# Fitting a helical minibinder to a Streptomyces DUF5753 protein

The surface covered by this binder lay on a DUF5753 domain-containing protein from Streptomyces. On one side, helices near the target's N-terminus presented tryptophans, prolines and aliphatic side chains, flanked by positive charges. On the other, strands offered more nonpolar surface beside a glutamate-rich loop.

Target sequence: MRLWRLALRYAYPPWFWPYVALEKKATGLRMFNPVVAPGIVQTRSYATAILKEGRPKGLEDLVTARLERQQILQREEPTGLWLVLHERVLRNVVGSEEIMREQLLRLLQIAETSTHRVQIIRDEGRYRGPVGAAPFVLMSFEEGADVVHVDGFPRGYVLAEQDEVADAEDAYDLLRALAMPLEESAELINSVPKECYS

Starting binder sequence: MSREERLERNRRMAERIEKLLEHVSNDEEDKEFLQEMYEYYKKILDSGDGDDGESVSRMFQSLIILVKIFKRADERKRRR

The predicted pose of the binder on its target:
Amino acid sequence: MRLWRLALRYAYPPWFWPYVALEKKATGLRMFNPVVAPGIVQTRSYATAILKEGRPKGLEDLVTARLERQQILQREEPTGLWLVLHERVLRNVVGSEEIMREQLLRLLQIAETSTHRVQIIRDEGRYRGPVGAAPFVLMSFEEGADVVHVDGFPRGYVLAEQDEVADAEDAYDLLRALAMPLEESAELINSVPKECYS
Amino acid sequence: MSREERLERNRRMAERIEKLLEHVSNDEEDKEFLQEMYEYYKKILDSGDGDDGESVSRMFQSLIILVKIFKRADERKRRR
């Protein structure tokens, strides 16, 4: 039995099953998150702190399932990541300062990997419109059209309609244009732990 | 979109998924998994419970994409 089938059935609600399966087949993930580091790049301690806030049953199993998804970054043809993260992802403490330090070192490692890119949108203290209000992921595949997963409460969904995907692509392009360049983003990721979590 | 239009769209998607699943010939584990997803979503549709017809439609849409991706991976494996 494949490991990801076990994780899907045990750790996730049925409406999330398609996202996890699509993620495993994706060649590229373009991700935006305004609040937290995305699950695919979380350390164990950060993931534990995030999932604990939901007061779940079976916390250790949920953490394990989240970390198992990260295997797509370690295979022979790893999935390429392009992360656009709001600055508050770096500054809002999850769990503890030590947990944040570990997580930001992980993000820096991702930013320094040639198949991955990380950009930060500075917190400028002003409304930027509805784009950037909620996390979403554009998923690319070897062949076929891209799809998008949007997070929401109480549920997230995969959107595959051509207009919906095009809207998400336009939103992601805008977010990327608002973000700091790659080098400046890495410099910020490197500096925040030294200033805030030493 | 009206309730009747959503139900008809969902029925068409269900029929499409069934046809796509007939042609998935990867290892039987992948096919069984996709069938399990389909049967779960179909049960929600057939029960008529709640106002989640939009949710079922979106689950079916993503399942169609997933089945197609698994089918292409399966075809590439067999070419060896």

The 80-residue binder met this surface mainly through its second and third helices. All structures and binding effects described here came from computation, and none was measured. Each round edited the best design so far and was judged against it.

## Round 1: Met37→Ile

Met37→Ile was predicted to be neutral, so methionine stayed. From helix 2 it had rested against the target's Trp17 and Pro18, while the shorter, branched isoleucine reached only Trp17. Binder Leu66 picked up Pro18, perhaps compensating, although binder Glu36 lost its salt bridge to target Arg5.

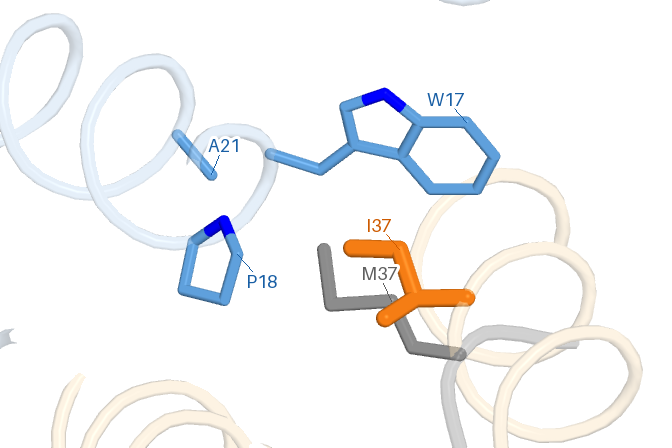
Met37→Ile is shown near target Trp17, Pro18 and Ala21, with the old side chain gray, the new one orange and target residues blue. Each close-up shows one of several predicted models, with close polar atoms joined by dashes; a bond that most other predictions lack is treated as absent in the text.

## Round 2: Gln61→Phe + Ser62→Trp + Ile69→Phe

Gln61→Phe + Ser62→Trp + Ile69→Phe was predicted to be deleterious and was dropped. The original helix 3 residues had met, respectively, the target's Glu161, its Pro18 and Val158, and its Lys25 and Phe141. The variant could not be placed reliably on the target, so crowding by three aromatic rings remained only a guess.

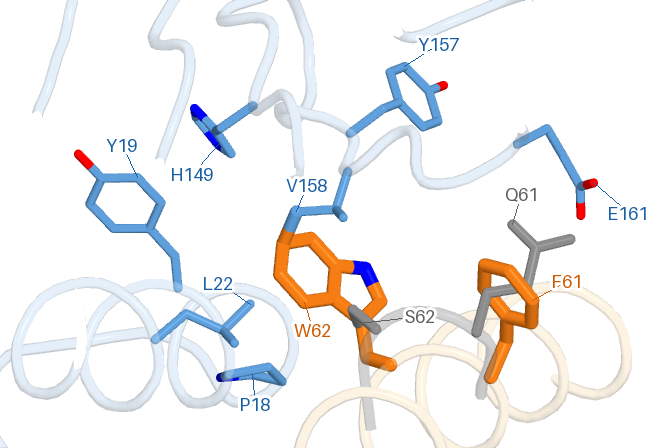
Ser62→Trp and Gln61→Phe are shown near target Pro18, Tyr157, Val158 and Glu161.

## Round 3: Glu29→Asp + Ser55→Asp + Ala73→Leu

Together, Glu29→Asp + Ser55→Asp + Ala73→Leu were predicted to be beneficial, and all were kept. In helix 3, leucine lay against target Lys25 and Phe141, where alanine had only grazed Lys25. Position 55 traded its hydrogen bond to target Tyr157 for a salt bridge with Arg155. In helix 2, Asp29 retained just a backbone hydrogen bond to target Arg5. The added nonpolar contact and new charge pair were plausible contributors, though neither was tested alone.

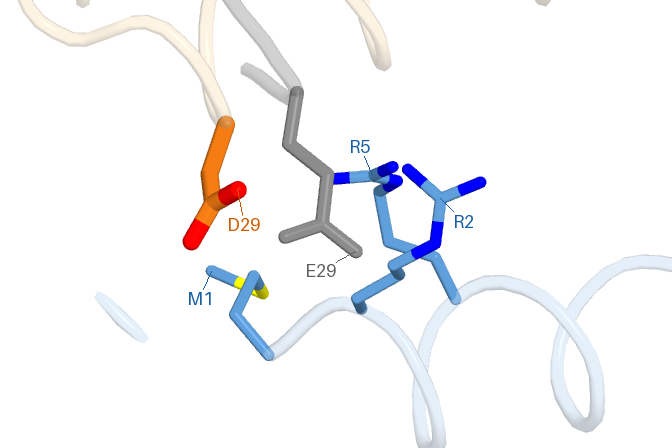
Glu29→Asp is shown beside target Met1, Arg2 and Arg5.

## Round 4: Arg58→Lys + Ser62→Ile + Arg76→Lys + Arg80→Lys

The combination Arg58→Lys + Ser62→Ile + Arg76→Lys + Arg80→Lys was predicted to be deleterious and was discarded. Near the binder's C-terminus, the lysines failed to reproduce the arginines' salt bridges to target Glu143 and Glu142. Lys58 scarcely reached target Tyr157. Ile62 gained target Val158 while binder Ile65 lost it, suggesting competition for space, but the cause could not be assigned to one edit.

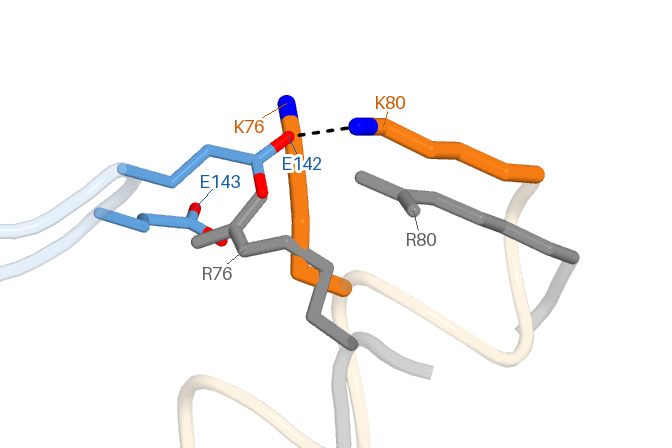
Arg76→Lys and Arg80→Lys are shown with target Glu142 and Glu143.

## Round 5: Tyr40→Trp

The prediction for Tyr40→Trp was neutral, leaving tyrosine in place. The larger ring on helix 2 still touched target Trp17 but exchanged Pro14 for Arg9, apparently an even trade.

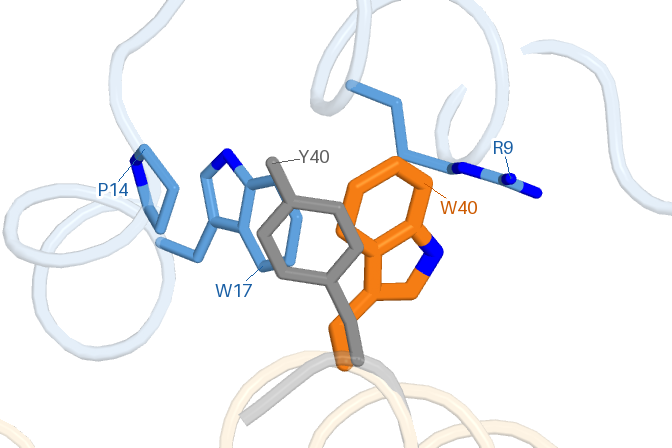
Tyr40→Trp is shown among target Arg9, Pro14 and Trp17.

## Round 6: Phe33→Asp + Leu66→Trp

Phe33→Asp + Leu66→Trp was predicted to be deleterious, and neither edit was kept. On helix 2, aspartate formed a salt bridge with target Arg5 and touched Trp4, but gave up the ring's contacts with Leu8 and Ala21. On helix 3, tryptophan reached target Trp17 and left Leu22, while binder Met59 lost target Trp15. Either a charge beside nonpolar surface or extra bulk in the middle of the interface could have been responsible.

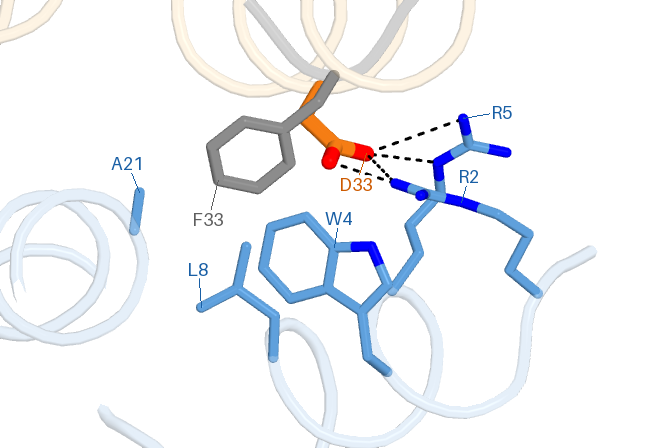
Phe33→Asp is shown with target Trp4, Arg5, Leu8 and Ala21.

## Round 7: Asp30→Glu

On its own, Asp30→Glu was predicted to be beneficial, and it entered the best design so far. Both acids formed a salt bridge from helix 2 to target Lys25. Glutamate's extra methylene may have allowed a more relaxed pairing, and neighbouring binder Asp29 gained contact with target Met1.

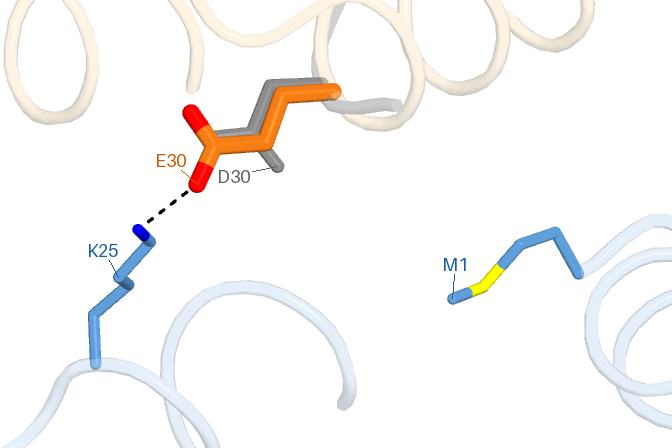
Asp30→Glu is shown with target Met1 and Lys25.

## Round 8: Asp55→Asn + Arg58→Lys + Leu73→Val

A deleterious effect was predicted for Asp55→Asn + Arg58→Lys + Leu73→Val, so these helix 3 edits were set aside. Uncharged asparagine replaced the salt bridge to target Arg155 with a hydrogen bond to Tyr157, a residue that binder Lys58 still touched. Valine lost target Phe141 and hardly reached Lys25. Undoing two interactions acquired in round 3 offered a likely explanation.

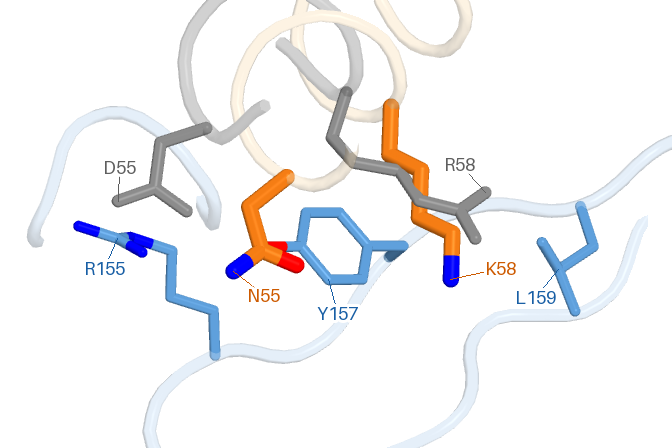
Asp55→Asn and Arg58→Lys are shown near target Arg155, Tyr157 and Leu159.

## Round 9: Glu32→Phe + Glu36→Asn + Arg72→Glu + Leu73→Val

Glu32→Phe + Glu36→Asn + Arg72→Glu + Leu73→Val was predicted to be deleterious and went no further. Both helix 2 glutamates had paired with target Arg5, whereas their replacements leaned on Trp4. In helix 3, Glu72 and Val73 only brushed the target. Glu72 also brought negative charge toward the target's acidic loop, so repulsion may have added to the lost bridges and looser packing.

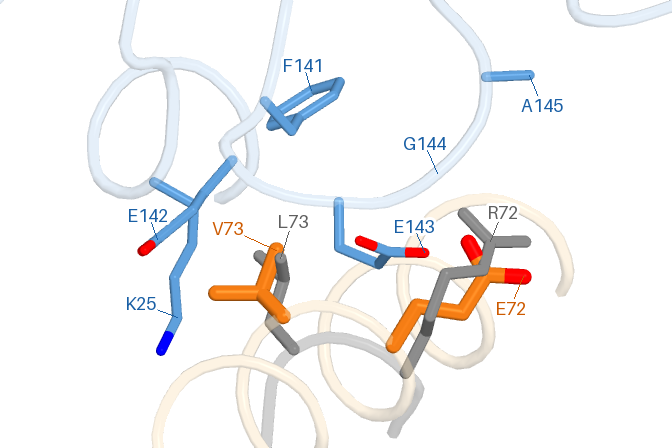
Arg72→Glu and Leu73→Val are shown with target Lys25 and the stretch from Phe141 to Ala145.

## Round 10: Glu36→Gln + Met59→Phe + Ile69→Leu

The set Glu36→Gln + Met59→Phe + Ile69→Leu, predicted to be deleterious, was rejected. Glutamine lost the salt bridge to target Arg5. On helix 3, Phe59 kept target Trp15 but not Pro14, and Leu69 kept target Phe141 but neither Leu22 nor Val147. Both positions stayed hydrophobic, so side-chain shape may have mattered alongside the missing charge.

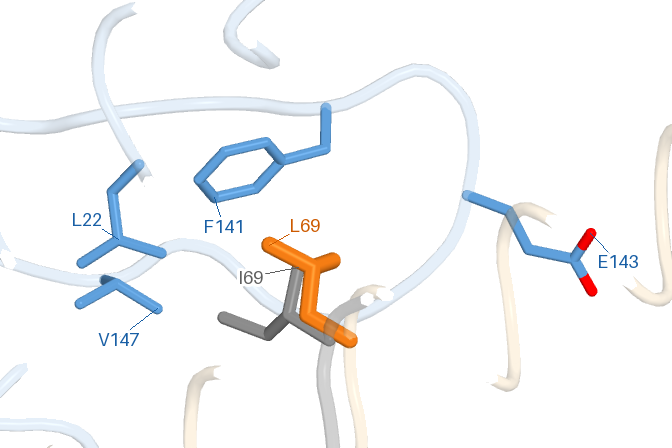
Ile69→Leu is shown near target Leu22, Phe141 and Val147.

## Round 11: Asp29→Leu + Glu32→Asp + Arg58→Glu + Arg76→Lys

Asp29→Leu + Glu32→Asp + Arg58→Glu + Arg76→Lys was predicted to be neutral and was not adopted. Position 29 let go of target Met1, and position 32 of target Arg5. Lys76 stayed against target Glu142 and Glu143 without salt bridges, while Glu58 still lay on target Tyr157 despite its reversed charge. The lost interactions appeared dispensable in this combination.

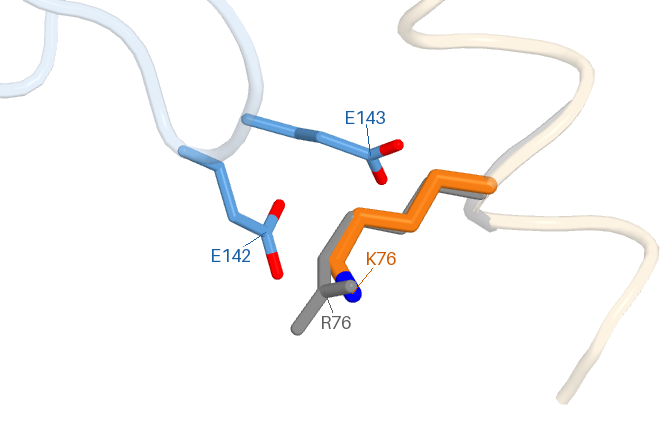
Arg76→Lys is shown beside target Glu142 and Glu143.

## Round 12: Arg76→Ala

The single edit Arg76→Ala was predicted to be neutral, and the best design so far was unchanged. Alanine, near the end of helix 3, gave up salt bridges to target Glu142 and Glu143 and simply touched the latter. Exposed charge pairs often contribute little because water competes for them, which may have applied here.

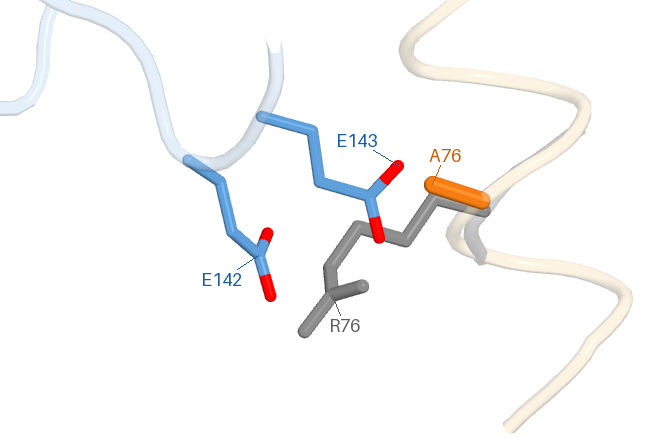
Arg76→Ala is shown beside target Glu142 and Glu143.

## Round 13: Phe33→Leu + Arg76→Ala

Phe33→Leu + Arg76→Ala was predicted to be beneficial, and both edits were carried forward. Because Arg76→Ala alone had been neutral, the comparison pointed to Leu33, at least in this pairing. Leucine kept target Trp4 and Arg5 but lost Leu8 and Ala21, and several contacts elsewhere disappeared. The contacts therefore did not explain the gain.

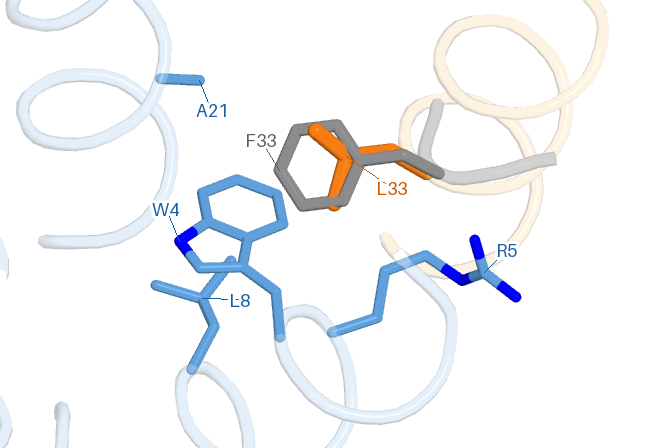
Phe33→Leu is shown with target Trp4, Arg5, Leu8 and Ala21.

## Round 14: Arg58→His + Ser62→Val + Arg80→His

For Arg58→His + Ser62→Val + Arg80→His the predicted effect was deleterious, and the edits were dropped. His58 preserved contact with target Tyr157, but the terminal His80 lost the bridge to target Glu142. Valine, lacking a hydroxyl, gave up Ser62's hydrogen bond to the backbone of target Val158, and binder Ile65 lost target Val158 and Leu159. As in round 4, a larger residue at 62 may have displaced its neighbour.

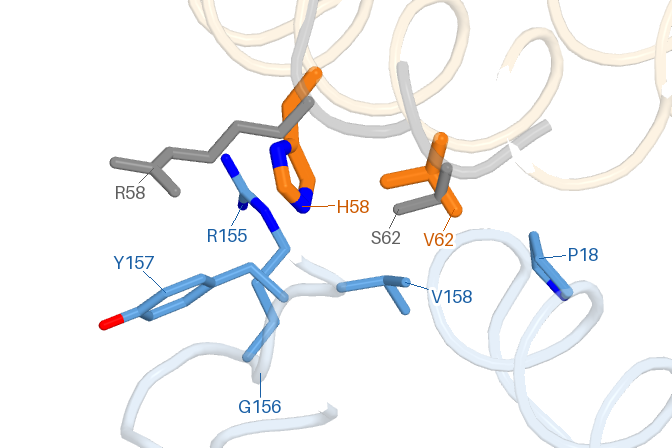
Ser62→Val and Arg58→His are shown near target Pro18, Tyr157 and Val158.

## Round 15: Tyr40→Val + Gly50→Pro + Ile64→Lys + Ile69→Val

Tyr40→Val + Gly50→Pro + Ile64→Lys + Ile69→Val was predicted to be beneficial and became the best design so far. Val40 held on to target Pro14 and Trp17, while Val69 kept target Leu22 and Phe141 but lost Val147. Binder Tyr41 shifted from target Trp17 to Pro18, and binder Leu73 gained target Glu143. Neither Pro50 in a loop nor Lys64 in helix 3 consistently touched the target. Proline may have stiffened the loop, or the smaller valines may have let neighbours settle, but no edit was isolated.

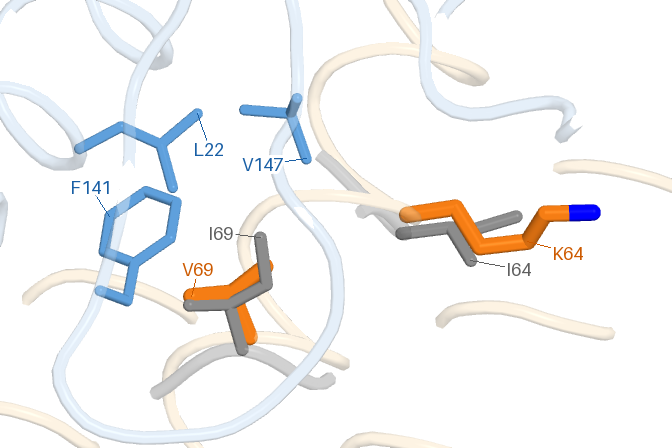
Ile69→Val and Ile64→Lys are shown with target Leu22, Phe141 and Val147.

## Round 16: Arg12→Ala + Ser25→Ile + Phe70→Ile

Arg12→Ala + Ser25→Ile + Phe70→Ile was predicted to be deleterious and was not retained. Binder positions 12, in helix 1, and 25, in a loop, made no lasting target contact before or after. On helix 3, Phe70 had covered target Ala21 and Lys25, whereas isoleucine only skimmed Lys25. That lost packing was a plausible cause, although effects on the binder's fold could not be excluded.

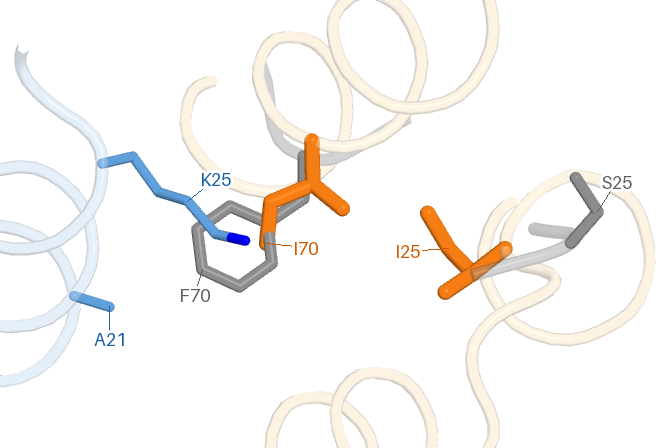
Phe70→Ile and Ser25→Ile are shown with target Ala21 and Lys25.

## The resulting design

The best design overall emerged from round 15 and was predicted to be far better than the start. It carried Glu29→Asp + Asp30→Glu + Phe33→Leu + Tyr40→Val + Gly50→Pro + Ser55→Asp + Ile64→Lys + Ile69→Val + Ala73→Leu + Arg76→Ala, and its interface was modelled with confidence.

Final binder sequence: MSREERLERNRRMAERIEKLLEHVSNDEDEKELLQEMYEVYKKILDSGDPDDGEDVSRMFQSLKILVKVFKRLDEAKRRR

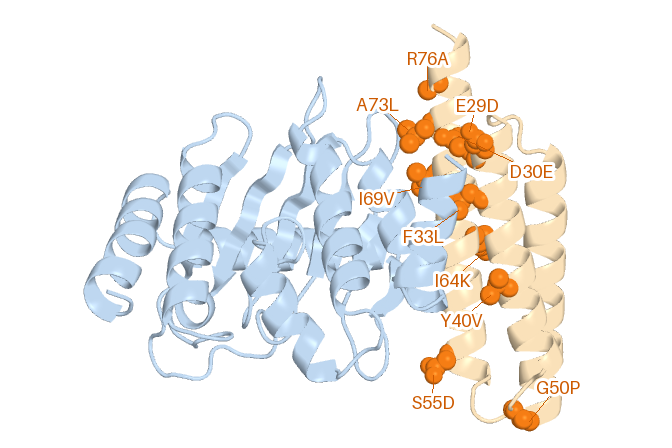
The final complex is shown with the target pale blue, the binder pale orange and side chains that differ from the start as orange spheres.

## What this target asked of a binder

The predictions favored a nonpolar core of mostly moderate-sized side chains. On binder helix 2, Leu33 met target Trp4, while Met37, Val40, Tyr41 and Ile44 covered the target's Pro14, Trp17 and Pro18. On helix 3, Met59, Leu66 and the aromatic Phe70 faced the target's helical surface, and Ile65 its strand region. Target Phe141 was best served by a beta-branched residue at binder position 69 and the reach of leucine at 73. Amid these, the small Ser62 hydrogen-bonded to the target's backbone.

Around the core, the favored designs placed binder acids opposite target bases: Glu30 against Lys25, Glu36 against Arg5 and Arg9, and Asp55 against Arg155. Binder positions 40 and 76 tolerated quite different side chains.

The warnings all came from combined edits and were therefore less certain. With that caveat, the predictions favored avoiding bulkier residues at binder positions 62 and 66, aspartate at 33, leucine or phenylalanine at 69, smaller side chains at 70 and 73, and loss of the negative charge at 36 or 55.